Redesigning a minibinder against a tail fiber protein

The starting design was a helical minibinder of 88 residues, lying with its second and fourth helices against the strands of a tail fiber protein. All structures and changes in binding described here came from computation, not experiment.

Target sequence: MSHTLDYLDVNRAALFSKSDAKYVRRQLFADRIDAFNERLERVLADQTAYDDLVHRHLEPLQVRRKVDLVVNSGLQRLAKLATGKTTSSFTHVACGTGTNAENAGDTALQAEVRRIACTDRFDSGTSMKFSGFFDSTTATGSYTEFGLFDASSGGNMFSRTVFSPAINHAQNSTVFVLTQVVSQAAS

Starting binder: MNLKGLTEEKIDEIVEEVKEEAEKLKNNPKELRKYQLQVANEIYSGFDEVTSPEEKKLIKKLSKRIFDYFLEKGYISKKFYEIALSLI

In silico complex, binder last:
């Protein structure tokens, strides 16, 4: 049995209260962002690891996790970046309310609501990671989809992830999204 | 699959169902991967929806048994295995 040579699109989204989001944002401004991202990933993946954060009390109100594949337009952009035919890397994350399942041919969110610059973009081994904090607003929303893009509007989509159930972004809260794209070895 | 009210007996049933379906797909790598992602995401969705620590523990047990099987059969790489288990 052989494994397919695909990029995995690993997604975590979490809803944090105002006080927790403030703490997480301060950690992201620190020079130790890689170590903090690792700890946040452990908290979102494993309740036991939460205790290792030395009583920081990062208790997300909602967590959504999904693994999927990079969309066709994303693969095309990786090829263009690798061959030097573009310098436009993936820089923005968007949220939306579309519920149609992910499709490899998707080029945009079904119903984009907000797009922000990534809070952090970094690489580790064969992995690339992108994070974003959708800050508290006066509006509420049920976010069901997230996407990575190479522009602040329009542009080319790298990945699209649809969650069910939605993340319910309420006033005085923040939605954190972390997308990891990783190549895996063939067997 | 339905992860509400998960028991040890239901875990056994789900694991056998997953094994059977994966065997049908073993010579079609693209469809096998789609199935594996579907199974993973059903597990993660169930884990995200339950609030009881005991239910979460049972879902983690189910996840480990399924991905252990996929790794043992060579259906997934060690990298995919580590990622899939780390999500919960």
């Amino acid at each position: 049995m052989s494994h397919t040579l695909d990029y995995l699109d690993v997604n975590r989204a979490a809803l944090f209260s105002k006080s927790d989001a403030k703490y997480v944002r301060r950690q992201l401004f620190a020079d130790r962002i890689d170590a903090f991202n690792e700890r946040l990933e452990r908290v979102l993946a494993d309740q036991t690891a939460y205790d290792d954060l030395v009583h920081r009390h990062l208790e997300p109100l909602q967590v959504r996790r999904k693994v999927d594949l990079v969309v066709n337009s994303g693969l095309q952009r990786l090829a263009k970046l690798a061959t030097g035919k573009t310098t436009s890397s993936f820089t923005h994350v968007a949220c939306g309310t579309g519920t149609n399942a992910e499709n490899a041919g998707d080029t945009a969110l079904q119903a984009e609501v907000r797009r922000i610059a990534c809070t952090d973009r970094f690489d580790s081994g064969t992995s690339m990671k992108f994070s974003g904090f959708f800050d508290s607003t006066t509006a509420t929303g049920s976010y069901t989809e997230f996407g990575l893009f190479d522009a602040s509007s329009g542009g080319n989509m790298f990945s699209r992830t649809v969650f069910s159930p939605a993340i319910n972004h309420a006033q005085n809260s923040t939605v954190f999204v972390l997308t990891q794209v990783v190549s895996q070895a063939a067997s | 699959m339905n992860l509400k009210g998960l028991t040890e007996e239901k875990i056994d049933e789900i694991v056998e169902e997953v094994k059977e379906e994966a065997e049908k797909l073993k010579n079609n790598p693209k469809e096998l991967r789609k199935y594996q992602l579907q199974v993973a995401n059903e597990i993660y969705s169930g884990f995200d929806e339950v609030t009881s620590p005991e239910e979460k523990k049972l879902i983690k047990k189910l996840s480990k048994r399924i991905f252990d099987y996929f790794l043992e059969k060579g259906y997934i790489s060690k990298k995919f295995y580590e990622i899939a288990l780390s999500l919960i």

From helix 2, binder residues L37, N41, Y44, F47 and D48 lined the target strand running from V63 to L69. From helix 4, F80, I83 and L87 covered a hydrophobic patch formed by target L8, V10 and V182. Both helices reached target R65. This design was the first reference, the running best against which variants were judged.

The first variant combined E49D and F80L. Binder E49 had only grazed target P165, while F80 rested on target L8. The pair was predicted to diminish binding, and no reliable pose emerged. Leucine may have covered the patch less well than the aromatic ring.

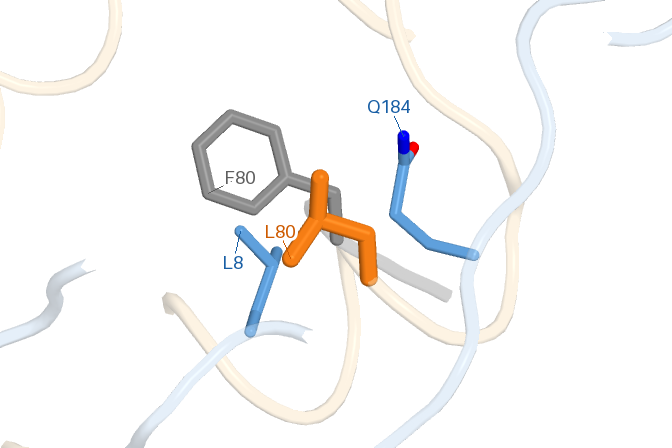
F80L near target L8 and Q184, with the old side chain gray, the new one orange and target residues blue. Throughout, dashed lines are the polar contacts of just the one model drawn; the text goes by what most predictions agree on, which may be fewer bonds.

Next, D48Y came with F80Q, again at the contact with target L8. Binder D48 had touched target V63 and held target R65 by a salt bridge and a hydrogen bond to its backbone. Expected affinity was greatly reduced, and the binder could not be placed with confidence. Losing a charge pair and a hydrophobic ring could each have contributed.

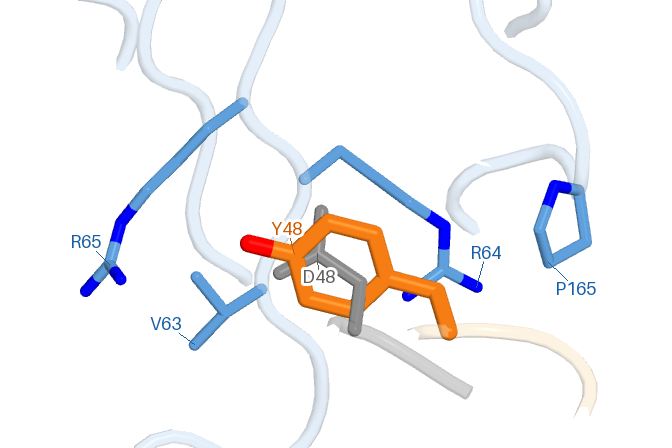
D48Y beside target V63, R64 and R65.

R33N and L87D altered both contacting helices. Binder R33 had brushed target H3, T4, D6 and Q184; L87 had lain against target V10, R12 and R65, its backbone hydrogen-bonded to R65. Predicted binding diminished sharply, leaving no dependable pose. Despite the nearby arginines, aspartate probably made a poor partner for the valine.

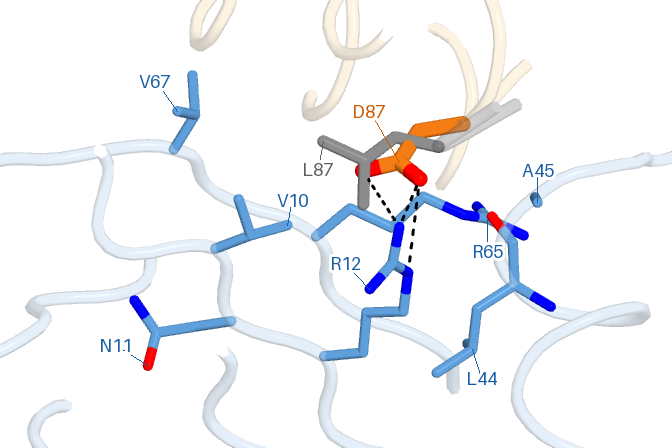
L87D among target V10, R12 and R65.

Another variant made L87I at that same site, together with F47M, where the binder's ring had leaned on target R65. It was predicted to boost binding greatly and became the reference, carrying both substitutions forward. I87 kept the leucine's contacts, whereas M47 only skimmed R65. The pose shifted, bringing binder R33 and the S77 backbone to target Q184, and binder Y44 to target K66. Flexible methionine or beta-branched isoleucine may have let the helices seat better, but their effects were not separated.

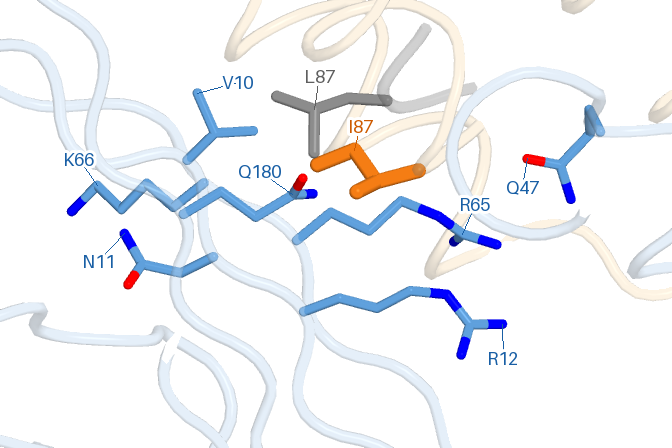
L87I against target V10, R12 and R65.

R33V and K56G removed two positive charges. Binder R33 now paired with target D6 and touched Q184, while K56, in helix 3, paired with target E59. A large reduction in affinity was expected. V33 scarcely reached target T4 and L5, G56 had no stable partner, and the binder moved. Losing both salt bridges was a plausible cause, and glycine may also have loosened the helix.

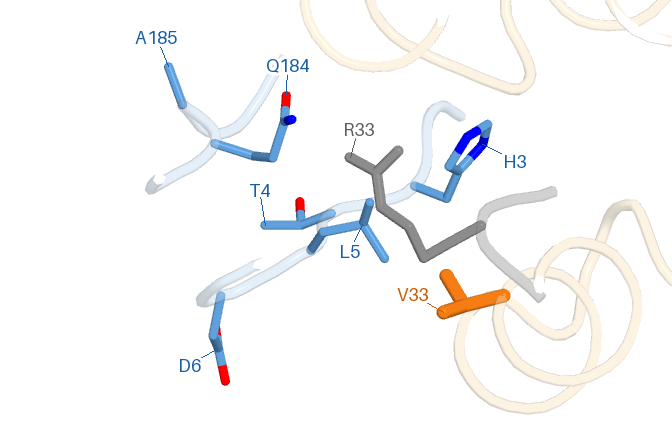
R33V near target T4, L5, D6 and Q184.

In helix 2, K30E changed a residue with no lasting target contact, and L37W enlarged one seated on target L8 and V67. These substitutions were predicted to diminish binding substantially. Tryptophan added target D68 and L69, but the pose shifted, separating binder S77 from target Q184 and binder F80 from target V67. The bulky ring may have gained local contacts at the expense of the wider fit, although the charge reversal could also have mattered.

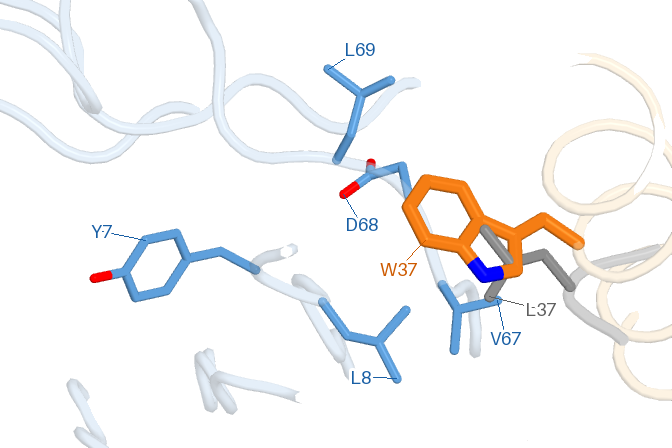
L37W over target L8, V67, D68 and L69.

The same lysine and leucine then underwent K30Y and L37V. Expected affinity was essentially unchanged, so the reference stood. Y30 reached target S2, and V37 kept target V67 but lost L8. Elsewhere, binder K79 gained a hydrogen bond to target S124, while binder R33 lost its bridge to target D6. Gains and losses apparently balanced.

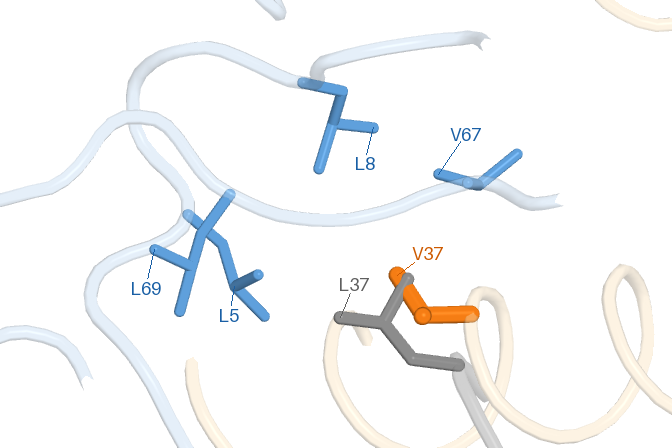
L37V near target L8 and V67.

D48V was paired with E82Q. Binder D48 had gripped target R65 and rested against R64, whereas E82, in helix 4, had no steady partner. The variant was expected to reduce affinity severely and gave no trustworthy pose. Valine's side chain can form neither a salt bridge nor a hydrogen bond, making it the likelier cause.

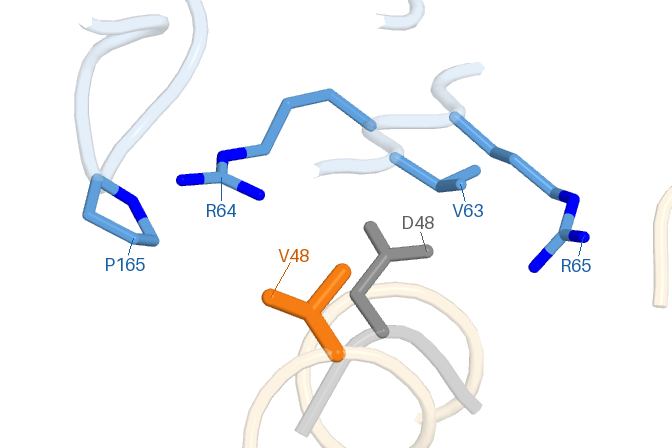
D48V beside target R64 and R65.

D48Q replaced that R65-bound aspartate with a neutral amide, alongside S86W in helix 4, where serine had just brushed target Q180. Together they were predicted to diminish binding. Q48 stayed against target R64 but traded R65 for a hydrogen bond to the backbone of target S164. W86 spread over target Y50, D51, H55 and L178, while binder I87 lost target R12. The added surface seemingly did not repay these losses.

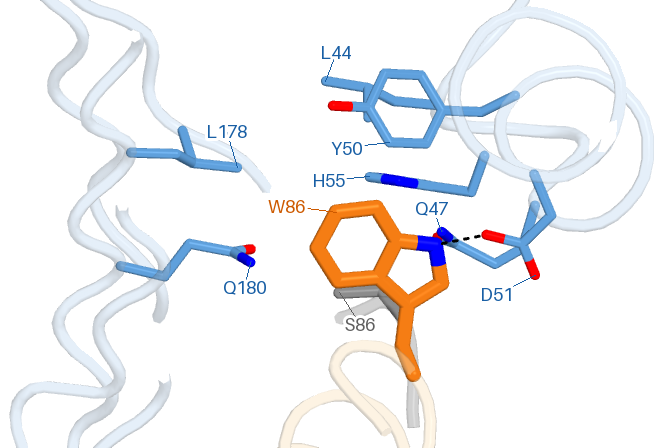
S86W among target Y50, D51, H55 and L178.

K30D put an acid at the binder's unengaged position 30, and I88V shortened its last residue, whose backbone had hydrogen-bonded to target R65. Predicted affinity was heavily reduced, with no convincing pose. The contacts did not explain this, since valine retains the same backbone groups.

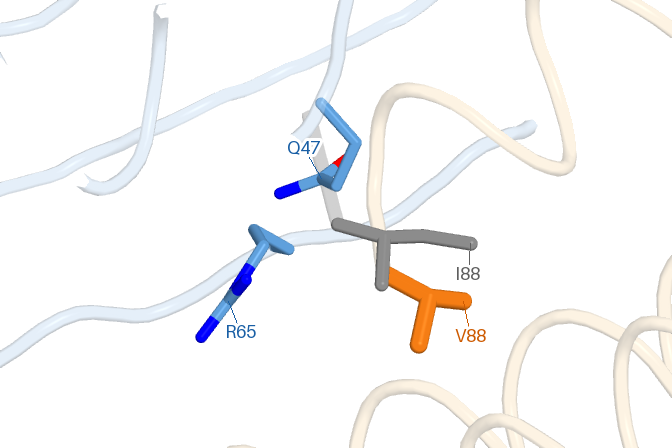
I88V near target Q47 and R65.

L85T and I87T placed two threonines in helix 4. Binder L85 had lacked a consistent contact, while I87 sat on target V10, R12 and R65. The substitutions were expected to reduce affinity. T85 remained unengaged, and T87 kept V10, R65 and the backbone hydrogen bond but lost R12. A smaller, polar side chain probably filled this site less well.

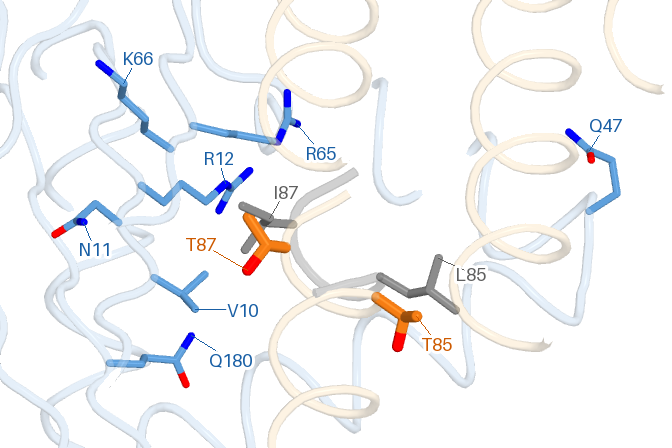
I87T and L85T, with target V10, R12 and R65.

Then came K60R in helix 3, where lysine had formed a salt bridge with target D51, and E82Q at the still unpartnered glutamate. This variant was predicted to boost binding, and both substitutions passed into the new reference. R60 lay against target H55 and Q82 against target E41, each making a hydrogen bond. Binder M47 also settled onto target R65, and binder K79 bonded to target S124. Arginine's reach may have suited H55, and the neutral amide probably avoided repulsion from E41, though neither substitution was tested alone.

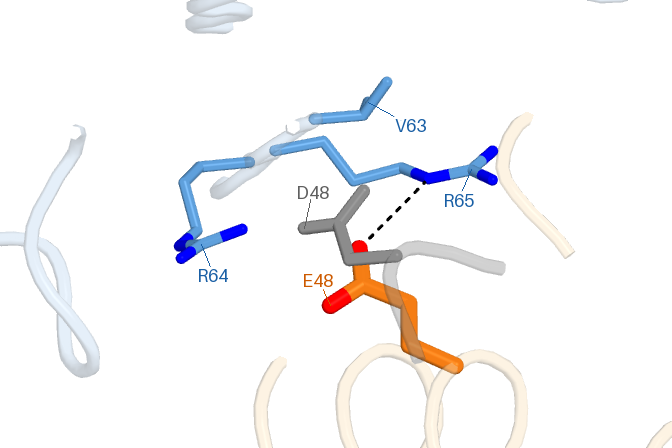
D48E beside target V63, R64 and R65.

A correction to the order belongs here: immediately before that variant, while the reference still carried only F47M and L87I, D48E was tried with I88V. Both old residues had hydrogen-bonded to target R65. Binding was predicted to diminish greatly, and no pose was reliable. Glutamate kept the charge, so side-chain length may have mattered, but I88V had also appeared in an earlier large loss and could have been responsible. Neither was kept, so K60R and E82Q were made on that same reference.

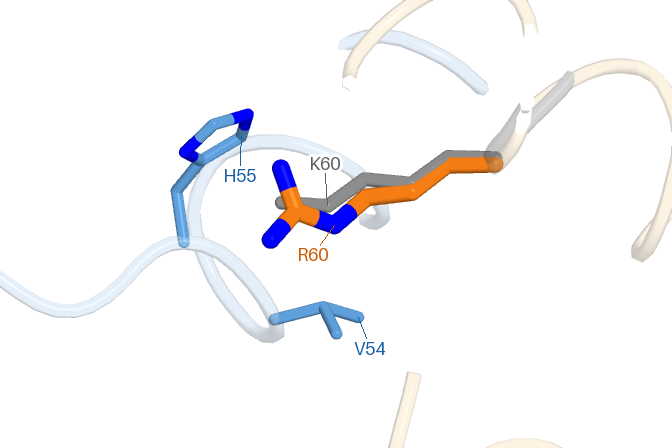
K60R near target V54 and H55, with the old binder laid onto the new pose.

Starting from the reference with all four retained substitutions, R60K and Q82K replaced the binder's partners for target H55 and E41. Expected affinity was reduced steeply. Neither lysine held a contact, and the shifted binder lost packing against target R65, K66 and Q184. Lysine might have paired with E41, but opposite charge was apparently insufficient without suitable geometry.

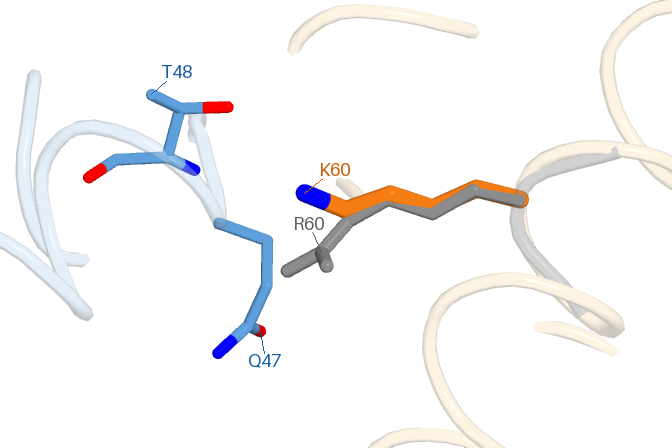
R60K near target Q47 and T48, with the old binder laid onto the new pose.

K78E and L85Y changed helix 4 residues that now rested on target E41 and Y50, respectively. They were predicted to diminish binding markedly. Both contacts vanished and the pose moved, drawing binder M47 off target R65. E78 was probably repelled by E41, and tyrosine may have been too large for the leucine's place.

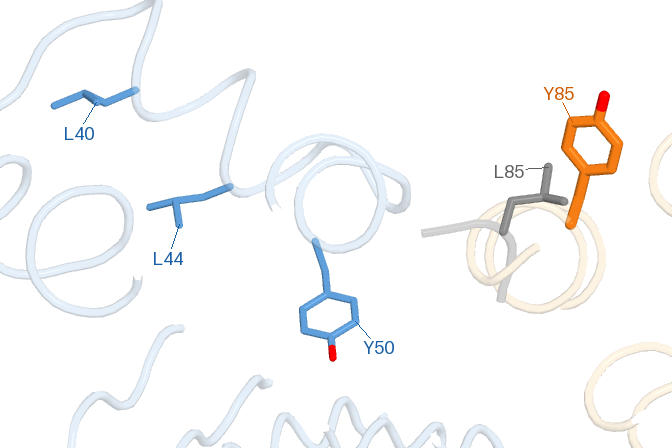
L85Y near target L40, L44 and Y50.

I83E was combined with the reversion I87L. Binder I83 had covered target V10, Q180 and V182, next to I87 on target V10, R12 and R65. The predicted reduction in affinity was large, and the binder's placement became uncertain. Because the starting design had accommodated L87, a charge between the target valines was the stronger suspect.

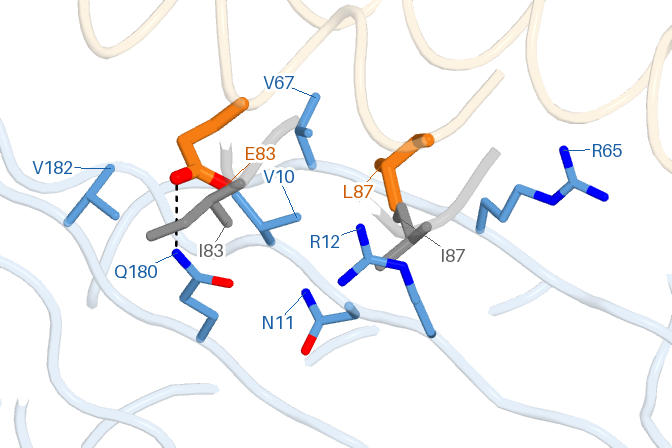
I87L and I83E, with target V10, R12, R65, Q180 and V182.

Y44F and S77A each removed a hydroxyl. Binder Y44 had lain along target R65, K66 and V67, and loop residue S77 had bonded to target Q184 through both backbone and side chain. Predicted binding stayed about level, and the reference was retained. F44 kept the same partners, while A77 kept the backbone bond and nestled against Q184, suggesting that neither hydroxyl was essential.

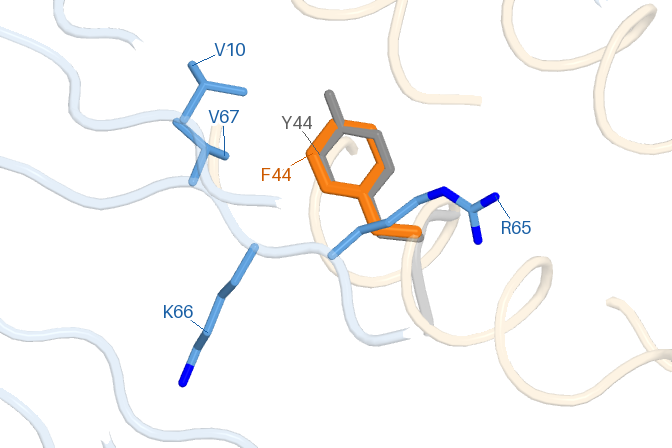
Y44F along target R65, K66 and V67.

The best design overall carried F47M, K60R, E82Q and L87I. Its interface was modelled with confidence, and the substitutions together were expected to enhance affinity greatly over the start.

Final binder: MNLKGLTEEKIDEIVEEVKEEAEKLKNNPKELRKYQLQVANEIYSGMDEVTSPEEKKLIRKLSKRIFDYFLEKGYISKKFYQIALSII

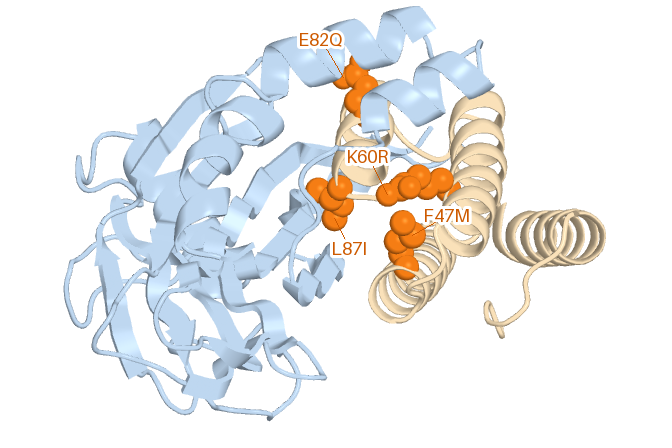
The final complex, with the target pale blue, the binder pale orange and the side chains changed by F47M, K60R, E82Q and L87I as orange spheres.

For this target, the predictions favored a binder that surrounded target R65 with aspartate at 48, an aromatic ring at 44, and methionine at 47 paired with isoleucine at 87. They favored hydrophobic binder residues L37, F80 and I83 over target L8, V10, V67 and V182. Around that core, the preferred binder offered positive charges at 33 and 56 to target D6 and E59, arginine at 60 to target H55, and glutamine at 82 to target E41. Although substitutions always came in pairs, the predictions argued against replacing binder D48, putting polar or charged side chains at 80, 83 or 87, adding bulky rings at 37, 85 or 86, and placing an acid opposite target E41.